# Reading the interface between a nanobody and a putative bacterial endonuclease

Target, a bacterial putative restriction endonuclease domain-containing protein: MILPGGFKLPNGAERSPDASWIHKDRWNSLTPAEKEKFAPLCPDFVAELMSPSDSLEKTRLKMQEYMENGARLGWLINRRQKQVEIYRPDQEVEILQNPQFLSGETILPDFTLDLTDIW

Starting nanobody: QVQLVESGGGLVQAGGSLRLSCAASGYTIDDRAMGWFRQAPGKEREGVAAMLSLKDLILYADSVKGRFTISRDKGKNTVYLQMDSLKPEDTATYYCAANLHRGILGYFDQWGQGTQVTVSS

Numbering is sequential along each chain, without an antibody scheme. The nanobody's CDR2 and neighboring framework run along target residues 110–113 and reach Arg79, while CDR3 pairs with the backbone of target Ser20 and touches Phe7, Trp21, Ile22 and Trp27.

All structures and binding effects here are computed, with none measured at the bench. Substitutions are always in the nanobody. Each mutant is compared with the template, the best design so far, which stays in place unless I say otherwise.

## CDR2 and the CDR3 segment along Ser20

With Lys55Asp + Gly106Arg, predicted affinity decreases. Originally, Lys55 lies loosely against target Asp18, Leu49 and Arg79, and Gly106 grazes target Trp21. The mutant has no reliable pose, though an acid near Asp18 is a plausible liability.

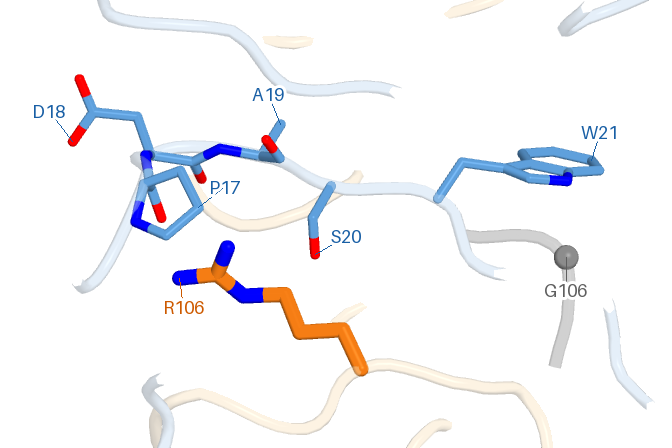
Gly106Arg overlaid on the template pose near target Ser20 and Trp21, with the old side chain gray, the new one orange and target residues blue. Each close-up shows one of several predicted models, with close polar atoms joined by dashes; the text counts only contacts that most of the models share.

Lys55Glu alone is also predicted to bind worse. Its placement is uncertain, but this isolates the charge reversal, suggesting that target Asp18 prefers a positive neighbor.

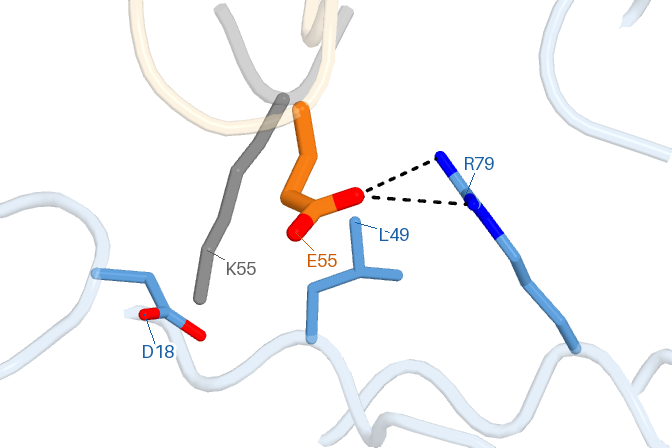
Lys55Glu with target Asp18, Leu49 and Arg79.

Gly103Ala + Gly106Glu is predicted to be tolerated. Ala103 loses the glycine's backbone hydrogen bond to target Ser20, while Glu106 rests against target Trp21 and nanobody Leu59 picks up target Phe111. Gains and losses may cancel.

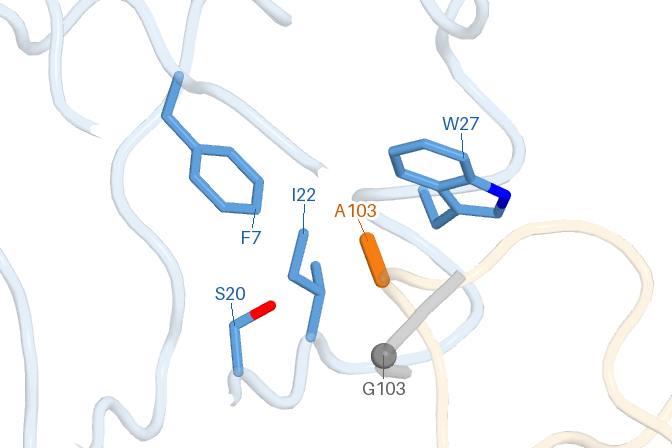
Gly103Ala near target Phe7, Ser20, Ile22 and Trp27.

Leu57Val + Ile58Leu is computed to be unfavorable. Leu57 lightly touches a hydrophobic patch of target Ala19, Leu49, Ile77 and Ile118, while Ile58 skims target Leu113 and Asp114. Valine may be too short for that patch, but the pose is unresolved and either substitution could be responsible.

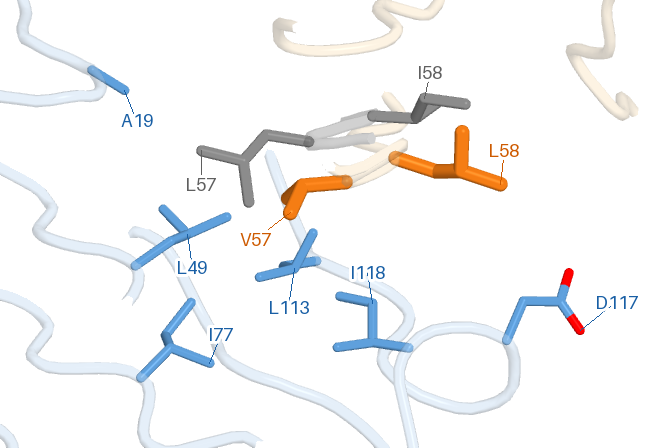
Leu57Val + Ile58Leu among target Ala19, Leu49, Ile77, Leu113 and Ile118.

Leu105Gly leaves predicted binding about the same. Leu105 lies against target Trp21 and hydrogen-bonds to Ser20 through its backbone, which glycine could still do. The side chain may be dispensable, although the mutant cannot be placed with confidence.

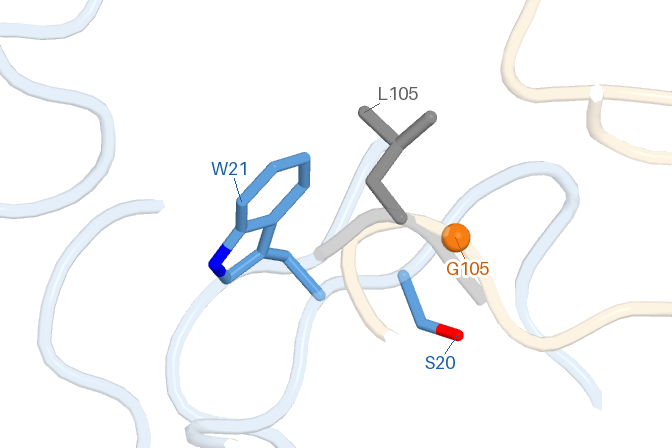
Leu105Gly beside target Ser20 and Trp21.

For Gly106Leu, predicted binding is weaker. A hydrophobic group beside target Trp21 sounds reasonable, yet no dependable pose emerges. Glutamate was accommodated here alongside Ala103, so size alone does not explain the result.

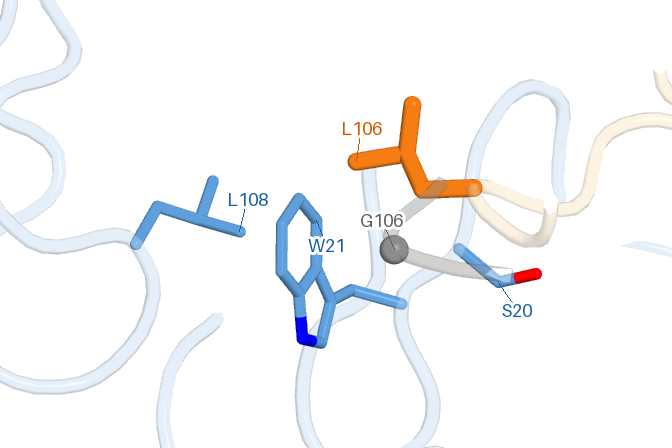
Gly106Leu overlaid on the template pose near target Ser20, Trp21 and Leu108.

Asp56Tyr + Leu59Trp is predicted to be damaging. It removes the acid that forms a salt bridge with target Arg79 and puts a large indole where leucine meets target Leu113. Without a trustworthy pose, I cannot separate lost charge pairing from crowding.

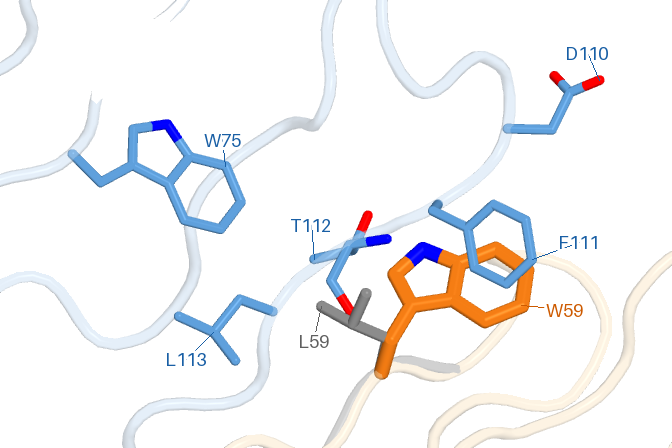
Leu59Trp overlaid on the template pose near target Trp75, Phe111 and Leu113.

## The Trp27 face and CDR2

Ile104Gln is computed to be roughly neutral. Isoleucine nestles against target Phe7, Ile22 and Trp27, whereas glutamine only brushes Ser20, Ile22 and Trp27. That hydrophobic packing apparently contributes little in this template.

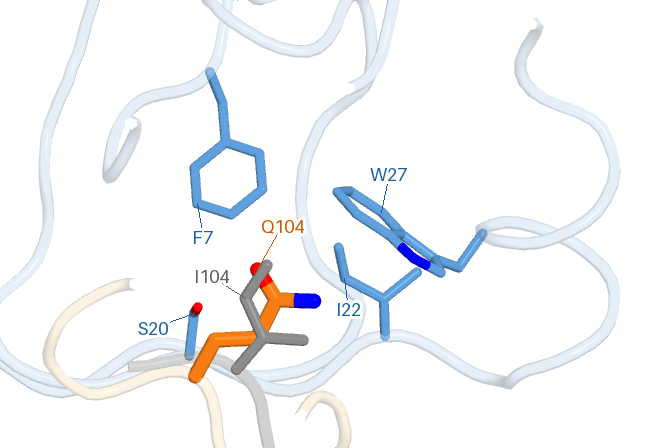
Ile104Gln with target Phe7, Ser20, Ile22 and Trp27.

Predicted affinity decreases with Leu59Trp + Tyr107Phe. The template residues contact target Leu113 and Trp27, respectively, and the mutant's pose is uncertain. Both mutants carrying Trp59 fare worse, which casts suspicion on its bulk without isolating it.

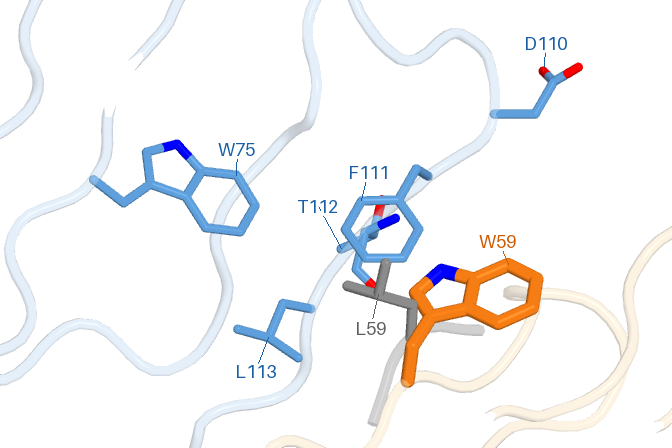
Leu59Trp near target Trp75, Phe111 and Leu113.

Tyr107Asn is predicted to bind better and becomes the template. Asparagine keeps the contact with target Trp27 and adds a hydrogen bond to the backbone of target Ile22. Nanobody His101 also gains one to the backbone of target Lys35. The short amide probably suits this spot because it can satisfy a main-chain polar group while staying against the ring.

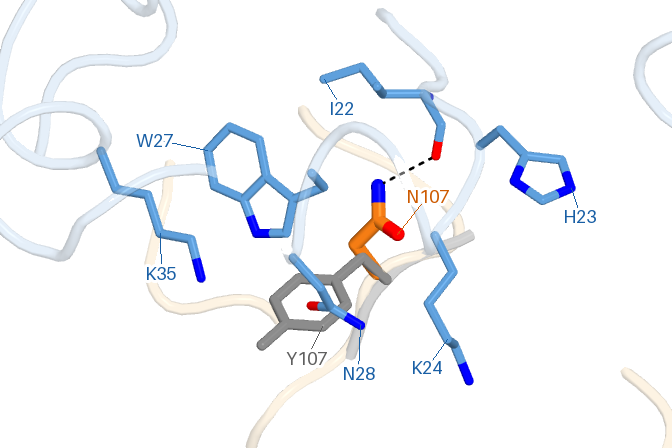
Tyr107Asn with target Ile22, Trp27 and Lys35.

Ile58Lys + His101Phe makes little difference to predicted affinity. Lys58 keeps the backbone hydrogen bond that Ile58 makes with target Asp114 in this template, and adds a salt bridge to target Asp117. Nanobody Phe101 retains contact with target Trp27 and Lys35 and reaches Glu36, but loses histidine's hydrogen bond. An extra salt bridge evidently does not guarantee a net gain.

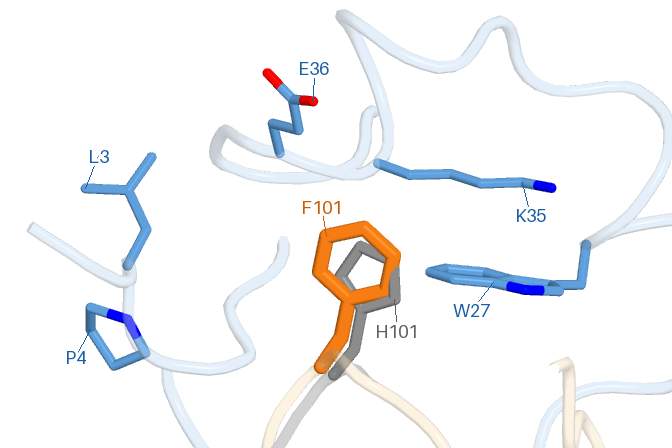
His101Phe with target Trp27, Lys35 and Glu36.

## The hydrophobic patch around Ala19

Leu57Ser is predicted to bind far worse, and no credible pose remains. Leucine only lightly touches target Ala19, Leu49, Ile77, Leu113 and Ile118, but probably shields them from water collectively. A small polar serine cannot do that, and the earlier valine-containing mutant fits the same reading.

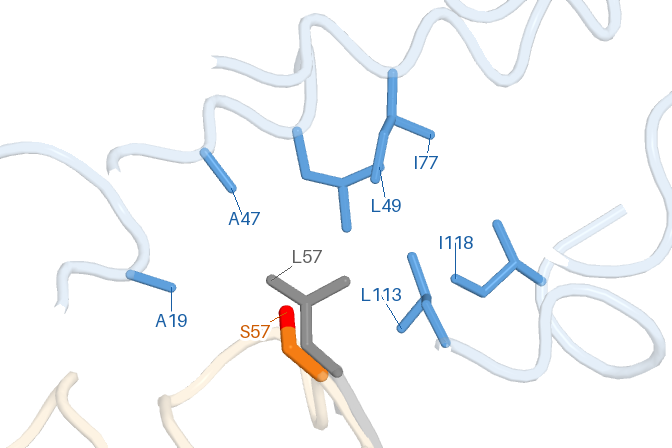
Leu57Ser overlaid on the template pose among target Ala19, Leu49, Ile77, Leu113 and Ile118.

Leu52Arg is computed to be strongly unfavorable. Leu52 sits against the methyl group of target Ala19. The mutant's arrangement is unknown, but a long, charged side chain is likely a poor fit for this nonpolar contact.

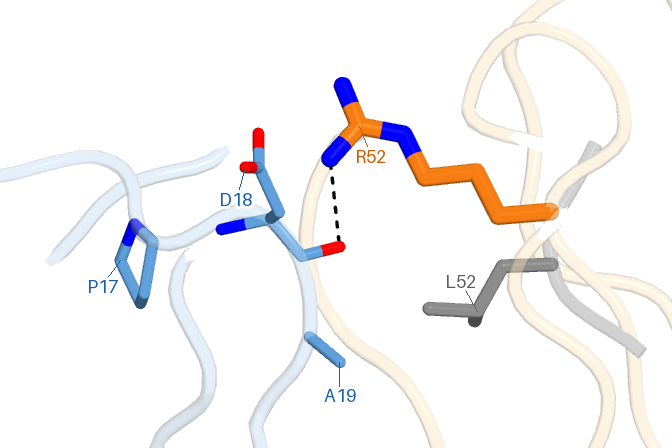
Leu52Arg beside target Pro17, Asp18 and Ala19.

## The target's N-terminal loop and the surrounding contacts

With Leu100Arg + His101Phe, predicted affinity increases greatly, and this mutant becomes the template. Where Leu100 just grazes target Leu3, Arg100 packs against it and forms a backbone-to-backbone hydrogen bond. Nanobody Arg102 bonds to the Leu3 backbone too. Nanobody Phe101 gives up histidine's hydrogen bond but covers target Leu3, Trp27, Lys35 and Glu36. In CDR2, Lys55 trades contact with target Leu49 for a hydrogen bond to Arg79, and Leu59 leaves target Trp75.

The gain plausibly comes from securing the target's N-terminal loop. His101Phe was neutral alongside Ile58Lys, hinting that Arg100 matters, but the two may need each other.

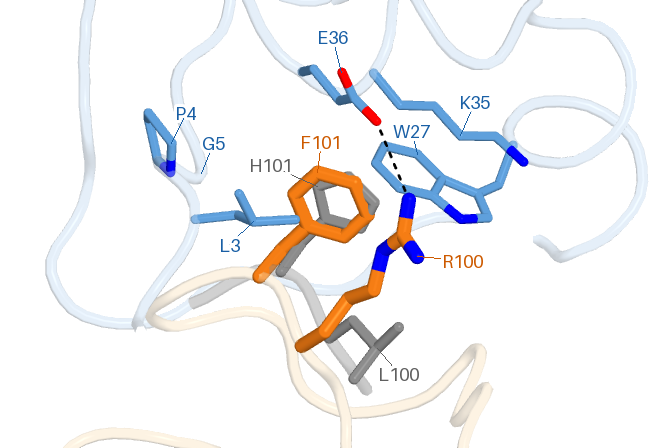
Leu100Arg + His101Phe with target Leu3, Trp27, Lys35 and Glu36.

Tyr27Ile in CDR1 makes predicted binding much weaker. Neither side chain touches the target consistently. Even so, nanobody Arg32 loses target Ile2 and Arg100 loses its hold on Leu3, while Leu59 regains target Trp75. I infer that the tyrosine supports the loop conformations that engage the N-terminus.

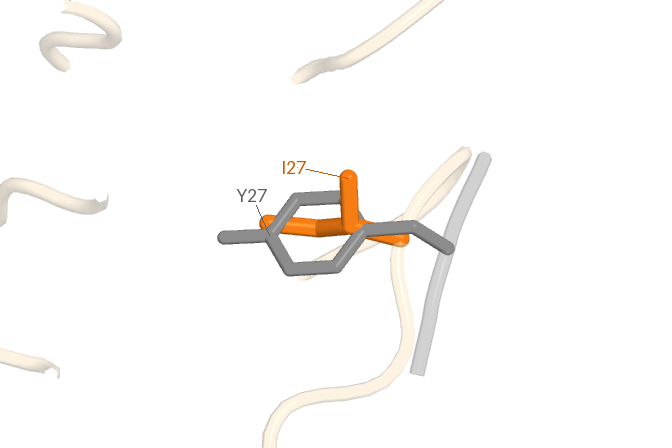
Tyr27Ile, with no target residue close enough to be drawn.

Ile58Asn + Gly103His is predicted to be severely damaging. Both positions lose their backbone hydrogen bonds, to target Asp114 and Ser20 respectively, leaving only glancing contacts. Nanobody Lys55 and Asp56 let go of target Arg79, and Arg32 of Ile2, despite new contacts with target Leu49 and Trp75. Histidine may be too large to let the backbones pair, but Asn58 could contribute as well.

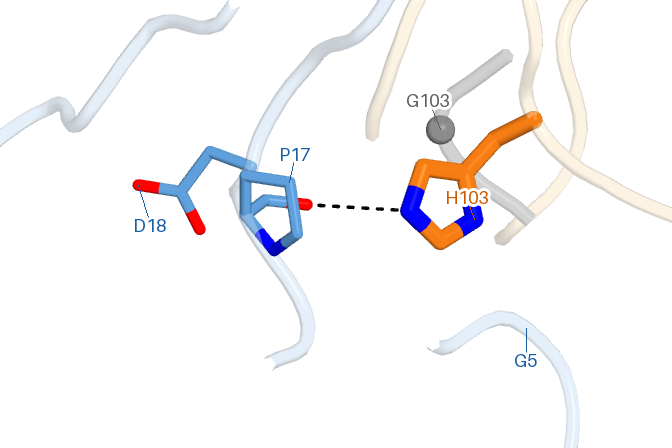
Gly103His near target Gly5, Pro17 and Asp18.

## The charged edge of CDR2 and the CDR3 tip

Predicted affinity decreases sharply for Lys55Gln + Asp56Leu. In this template, Lys55 forms a salt bridge with target Asp18, and Asp56 forms one with Arg79. Gln55 finds no stable partner, and Leu56 settles against target Leu49. CDR3 also loses its hydrogen bonds to target Leu3 and its contact with Ile22, suggesting that the disturbance spreads across the interface.

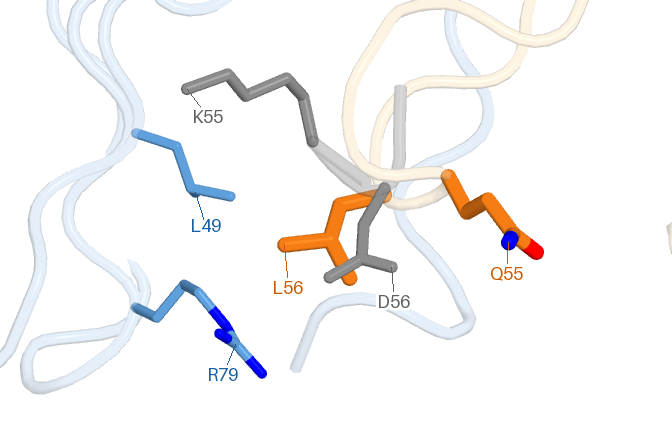
Lys55Gln + Asp56Leu near target Leu49 and Arg79.

Asp56Lys + Ile104Leu is predicted to be advantageous and is carried forward. Position 56 gives up its salt bridge with target Arg79 and lies against Asp117, where a positive charge should be welcome, although no salt bridge is modelled. Leu104 keeps target Ile22 and Trp27 and exchanges Phe7 for Ser20 and Trp21. Nanobody Phe101 leaves target Glu36 and takes up Gly5, Phe7 and Ala39.

Either substitution could drive the gain. The Arg79 salt bridge is dispensable here, which points toward Lys55 as the more important loss in the previous mutant.

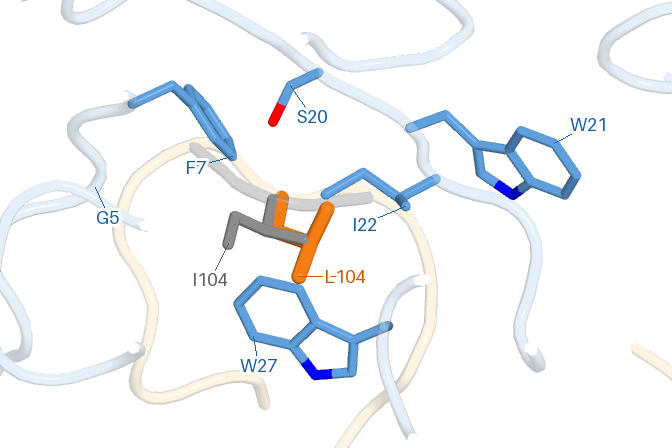
Ile104Leu with target Phe7, Ser20, Trp21, Ile22 and Trp27.

## What this target wants from a binder

The best design overall carries Asp56Lys + Leu100Arg + His101Phe + Ile104Leu + Tyr107Asn. It has a confidently modelled interface and is predicted to bind far better than the starting nanobody.

Final nanobody: QVQLVESGGGLVQAGGSLRLSCAASGYTIDDRAMGWFRQAPGKEREGVAAMLSLKKLILYADSVKGRFTISRDKGKNTVYLQMDSLKPEDTATYYCAANRFRGLLGNFDQWGQGTQVTVSS

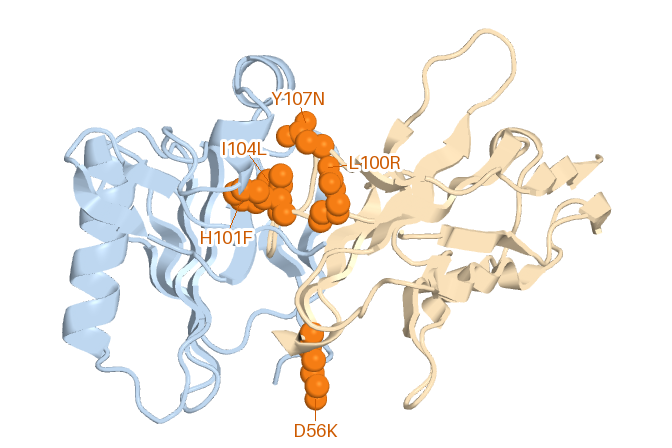
The final complex, with the target pale blue, the nanobody pale orange and side chains that differ from the start as orange spheres.

The predictions favor extensive backbone pairing: nanobody residues 58, 60 and 62 with target Asp114, Thr112 and Asp110; residues 103 and 105 with Ser20; and residues 100 and 102 with Leu3.

In CDR2, they favor leucines at 52, 57 and 59 over the target's nonpolar surface, and Lys55 facing target Asp18. Position 56 accepts lysine, at least together with Leu104. In CDR3, they favor Arg100 paired with an aromatic Phe101 against target Leu3, a small residue at 103, and the short amide of Asn107 reaching the Ile22 backbone. Positions 104 and 105 appear more forgiving.

They argue against an acid at 55, arginine at 52, serine at 57 and leucine at 106, and less conclusively against tryptophan at 59 or histidine at 103. They also favor keeping nanobody Tyr27, which seems to support the interface without touching the target.